Side-chain edits to a minibinder against an AMBP-like protein

An arginine on a loop, beside a stretch of glutamine-rich strand, marked this site on protein AMBP-like isoform X1 from Syngnathinae. The binder was a 90-residue miniprotein. All structures and binding outcomes here were predicted, and none was measured.

Target sequence: MKTMPPTVWILSSLLVFTWPWILHGLALLPQENFDVEQFVGRWYEVAVVSDCPHYTSKKKANPGVVALDLKRSDHVNLTVTSATFRNGSCQQTSMQYATTETAGKFLYYVGRLGVDVGAYVVHTDYDGYAMMGLLSTERTSQNKTTIFKLYTRSLDVRPAVLKDFKVLVQKHGMRNDDIIFNETRTFHTCI

Starting binder: MEELSEEEIRERLVEAGKEFLERNIKSEEEKKRILDELRNVKLVKVRLDDEEYPGYVVKLSDGKFVVRGLDDNETYANIIPESEVEVEEE

At the start, the binder's fourth strand paired with the target backbone at Q92 and S94, its first helix lay alongside, and its third strand reached the loop arginine, R112. Each variant was made from, and compared with, the best design so far, called the parent sequence.

D71L, on the binder's third strand, sent predicted binding sharply downward. The aspartate had formed a salt bridge with target R112 and a hydrogen bond to the backbone of G111. Leucine can make neither, and the variant had no reliable docked position.

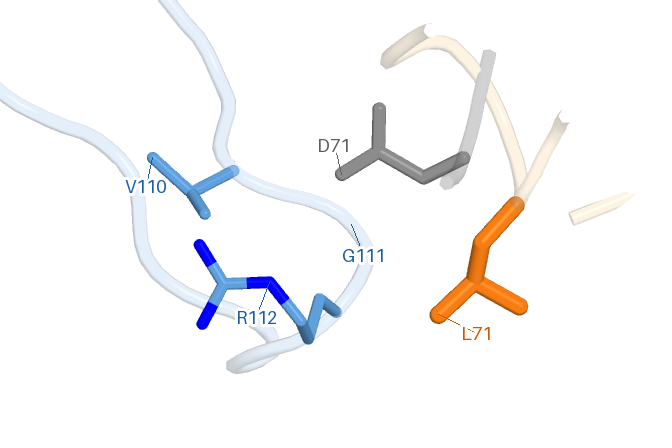
D71L near target V110, G111 and R112, with the old side chain gray, the new one orange and target residues blue. Each close-up shows one of several predicted models, with close polar atoms joined by dashes; some don't hold up in repeat predictions, and the text doesn't count them.

In the R23I variant, modelled binding was much weaker than in the parent. This first-helix arginine had paired with target D69 and touched I191, despite the like charge of target R42 nearby. Isoleucine offered no charge for D69, and the binder's placement became uncertain.

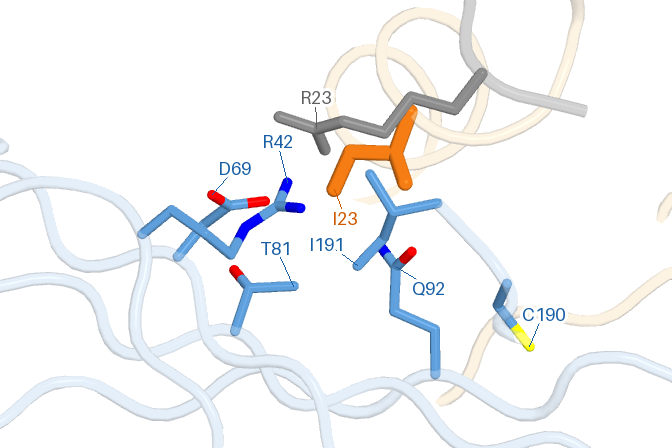
R23I with target R42, D69, T81, Q92, C190 and I191.

Variant D71V showed a large loss in predicted affinity. Valine, like leucine, removed the carboxylate facing target G111 and R112, and no dependable complex emerged. A smaller hydrophobic group apparently could not replace those polar contacts either.

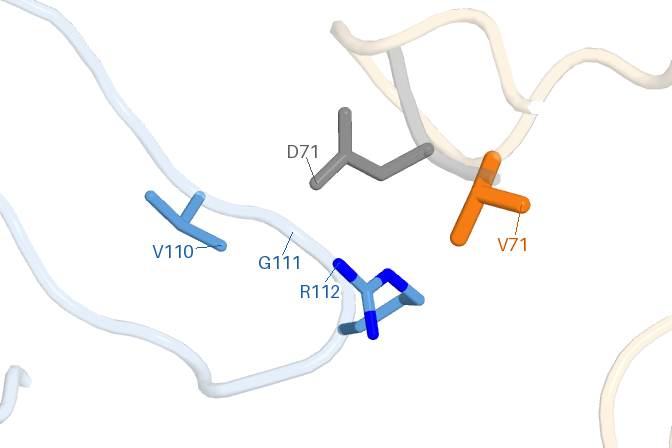
D71V with target V110, G111 and R112.

After T75E, the binder was expected to bind more loosely. This fourth-strand threonine had shared a backbone hydrogen bond with target S94, whereas the variant could not be placed with confidence. Glutamate keeps the same backbone atoms, so losing threonine's preference for strands may have mattered.

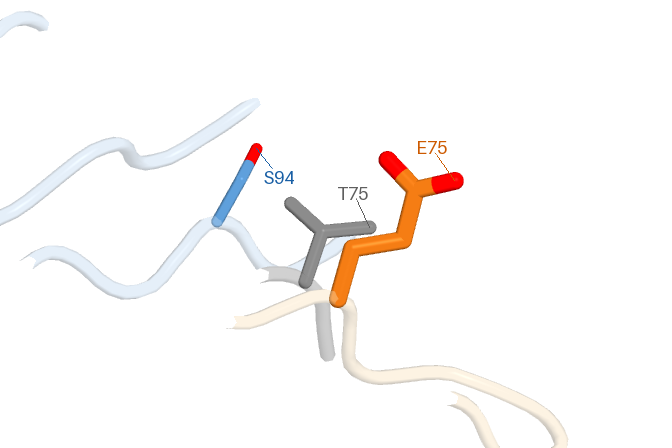
T75E with target S94.

Introduced into the parent, F20L produced a large loss in computed binding. The ring had rested against target Q92 from the first helix. With leucine there was no trustworthy docking, which suggested that the broad aromatic face supplied useful packing.

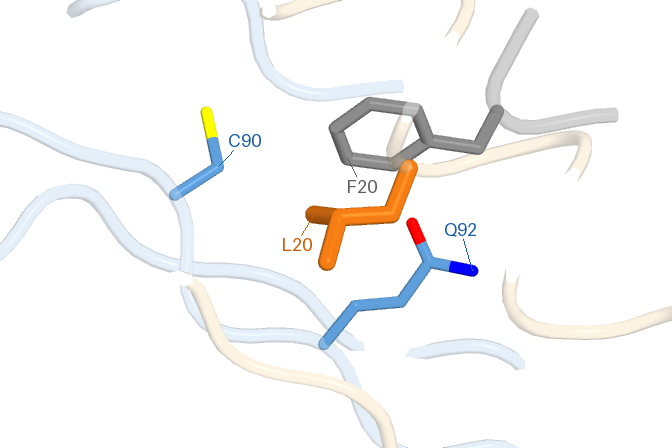
F20L with target C90 and Q92.

For I79V, on the fourth strand, predicted binding fell steeply. Isoleucine had only grazed target S89, yet removing a methyl group left the binder without a well-defined placement. So faint a contact did not explain the result.

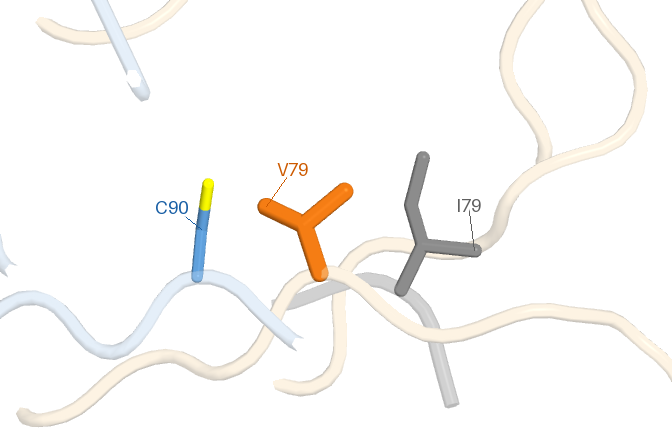
I79V with target C90.

With R12Q, modelled binding was weaker than in the parent. Arginine had reached from the first helix to lie against target Q96. The shorter, neutral glutamine may have lacked that reach, although the variant's docking was too uncertain to tell.

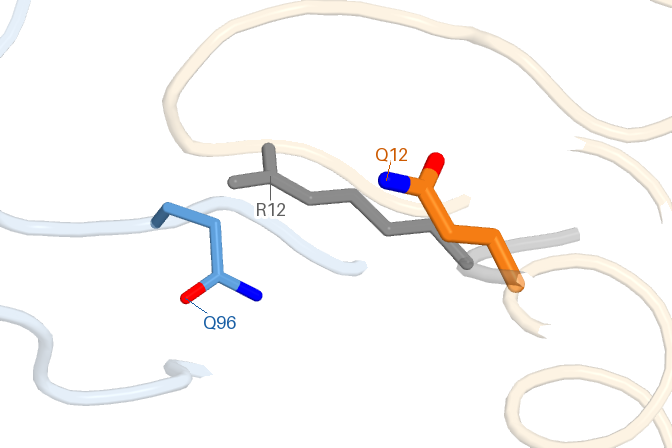
R12Q laid onto the earlier design's pose, with target Q96.

Variant Y76E gave a gain in predicted affinity. Tyrosine on the fourth strand had simply leaned on target Q91. Glutamate kept that contact, added a hydrogen bond to Q91 and touched T93, plausibly suiting this polar surface better. Elsewhere, binder D49 gained a salt bridge with target R86, while binder E19 lost its bridge to target K71 and binder N78 its hydrogen bond to target S89. Y76E became part of the parent sequence.

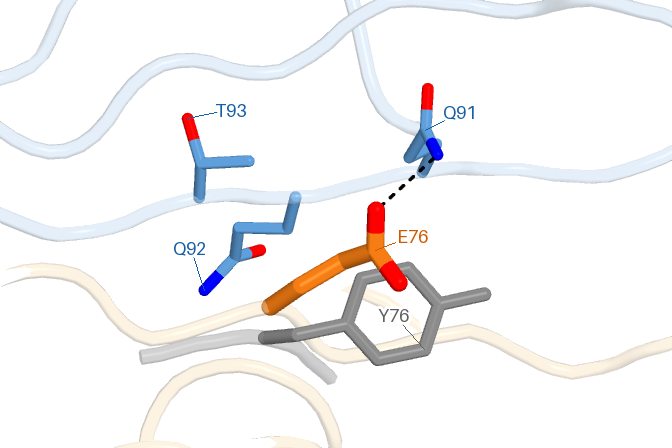
Y76E with target Q91, Q92 and T93.

After D71E, the binder was expected to bind far more loosely. In this parent, the aspartate still hydrogen-bonded to the target G111 backbone, and glutamate touched G111 without that bond. Binder D72 met target Y109, but binder D49 lost its bridge to R86, N73 its bond to the Q96 backbone and E76 its packing on Q91. Together with the leucine and valine variants, this suggested that the position needed both a carboxylate and aspartate's short length.

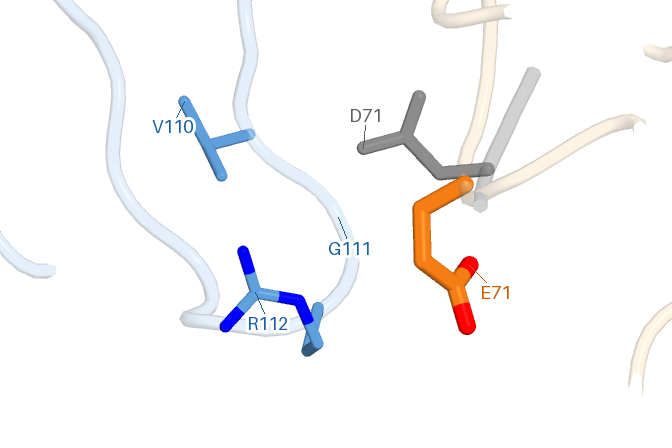
D71E with target V110, G111 and R112.

Y53L, on the binder's second strand, produced a loss in computed binding. Tyrosine had lain against target R112, while leucine kept no lasting contact with the target. Aromatic rings pair well with arginine's flat, charged end, which probably accounted for the difference.

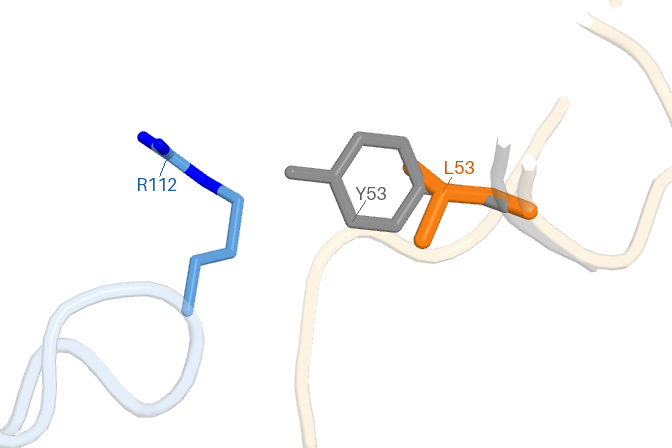
Y53L with target R112.

For R23Q, the predicted direction of binding was downward. The salt bridge from the first helix to target D69 gave way to glancing contact with D69 and Q92. Neither glutamine nor isoleucine had replaced arginine, pointing to a need for positive charge here.

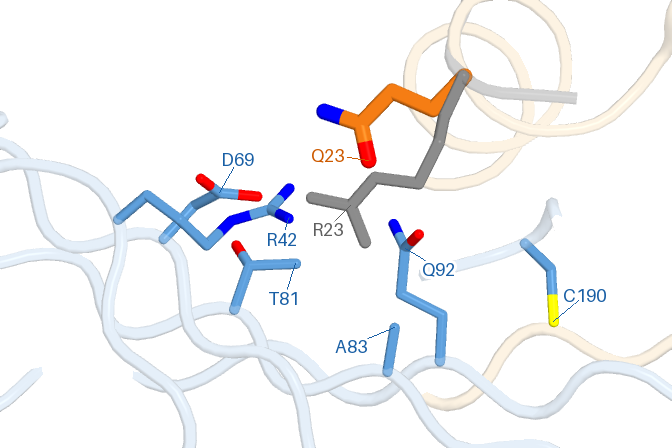
R23Q with target R42, D69, T81, A83, Q92 and C190.

In the N78Q variant, modelled binding was stronger than in the parent. Both amides sat against target Q91 from the fourth strand, and the only new contact was between binder N73 and target M95. Glutamine's greater tolerance for strands may have helped, though the contacts gave little explanation. N78Q was carried forward.

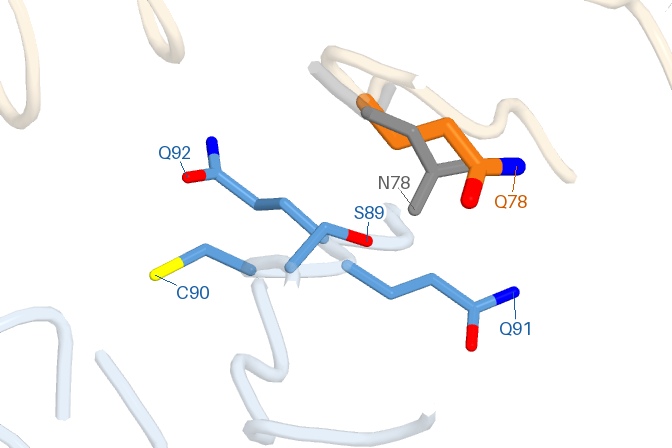
N78Q with target S89, C90, Q91 and Q92.

Variant G69S registered a gain in predicted affinity. Neither glycine nor serine at this third-strand position held a contact with the target. Binder E51 gained a salt bridge with target K58, while binder N73 let go of M95. Replacing a flexible glycine may have steadied the binder's sheet, an indirect effect. The parent sequence now included G69S.

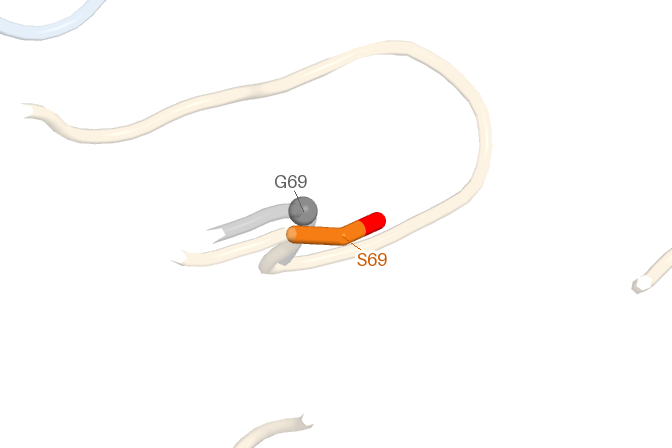
G69S, with no target residue near enough to be drawn.

After R68Q, also on the third strand, the binder was expected to bind much more loosely. Neither residue made sustained contact with the target. Although binder E74 picked up target T93, binder F20 lost C90, E51 lost its bridge to K58 and D71 lost its bond to the G111 backbone. The arginine may therefore have supported the shape of the binding face.

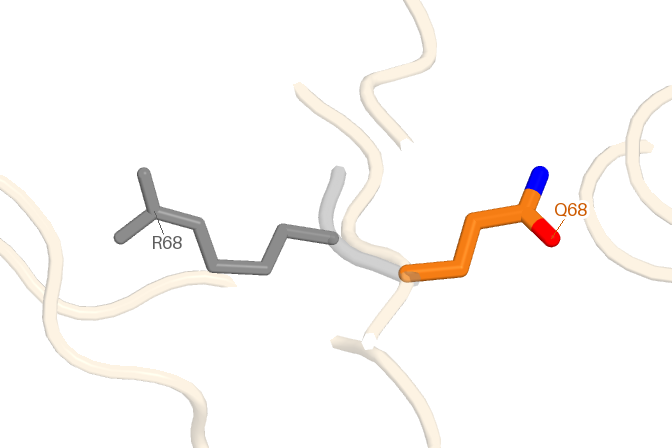
R68Q, with no target residue near enough to be drawn.

A77G produced a large loss in computed binding. The fourth strand's backbone hydrogen bond to target Q92 survived, but binder F20 left target C90, and the bridges from binder D49 and E51 to target R86 and K58 disappeared. Glycine probably loosened the strand that aligned the interface.

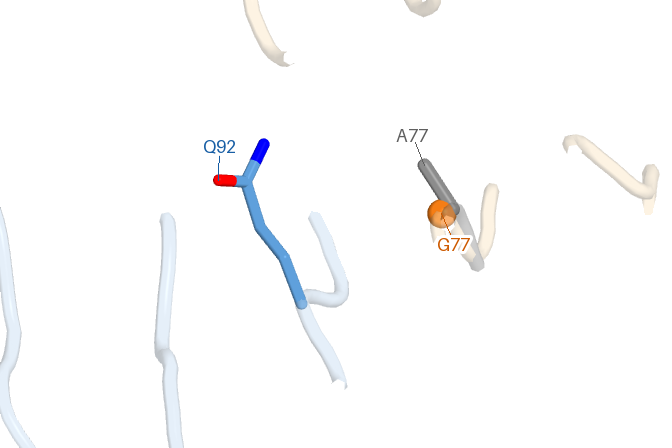
A77G with target Q92.

For E19T, on the first helix, predicted binding stayed about level. Glutamate had brushed target K71 and Q92, and threonine brushed T81 and Q92. The backbones of binder A16 and F20 gained hydrogen bonds to Q92 while binder E51 lost its bridge to K58, changes that may have offset each other. The edit was not kept.

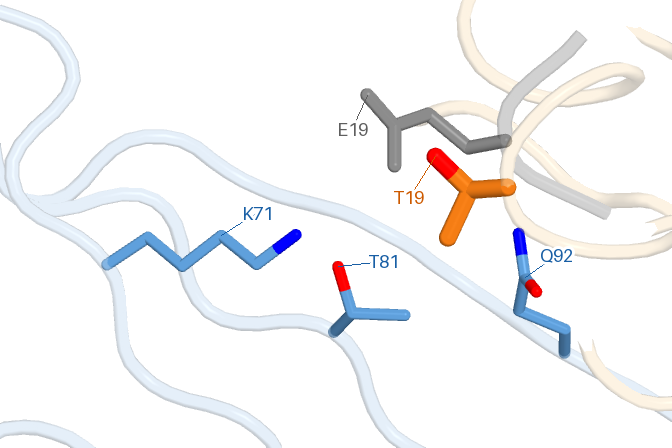
E19T with target K71, T81 and Q92.

With D36E, modelled binding was about as strong as in the parent. This second-helix position kept its charge and had no persistent target contact with either side chain. The parent sequence stayed as it was.

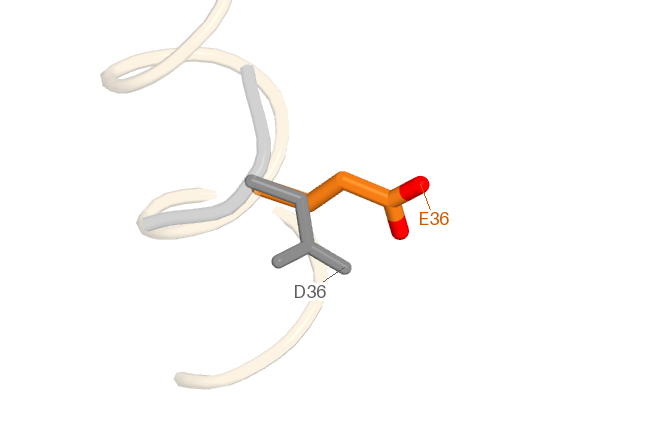
D36E, with no target residue near enough to be drawn.

The best design overall carried G69S/Y76E/N78Q. Its predicted binding was far better than that of the start, and its interface was modelled with confidence.

Final binder: MEELSEEEIRERLVEAGKEFLERNIKSEEEKKRILDELRNVKLVKVRLDDEEYPGYVVKLSDGKFVVRSLDDNETEAQIIPESEVEVEEE

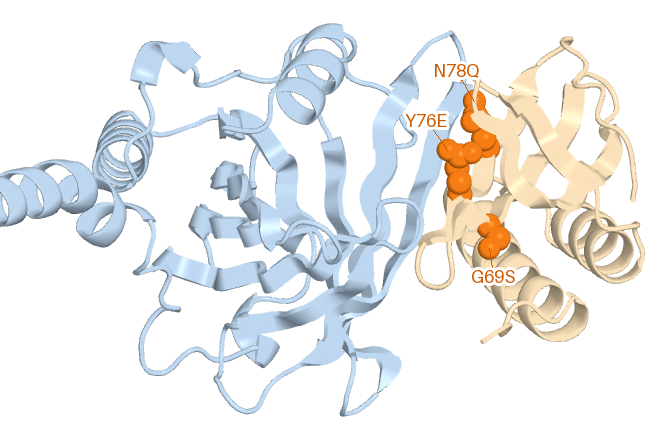
The whole final complex, with the target pale blue, the binder pale orange and side chains that differ from the start as orange spheres.

The predictions favored a binder strand paired with target Q92 and S94, with threonine at binder position 75, alanine at 77 and isoleucine at 79, and with glutamate at 76 and glutamine at 78 facing target Q91. At the target's loop, they favored a short aspartate at binder 71 for the G111 backbone and an aromatic ring at binder 53 against R112, which also paired with binder E74. On the first helix, the preferred residues were phenylalanine at 20 against target C90 and Q92, arginine at 23 for target D69, and arginine at 12. Salt bridges from binder D49 and E51 to target R86 and K58 completed the face, with binder R68 and S69 seemingly helping indirectly. The models disfavored hydrophobic or longer residues at binder 71, neutral replacements for those arginines, leucine in place of the rings at 20 and 53, and glycine at 69 or 77.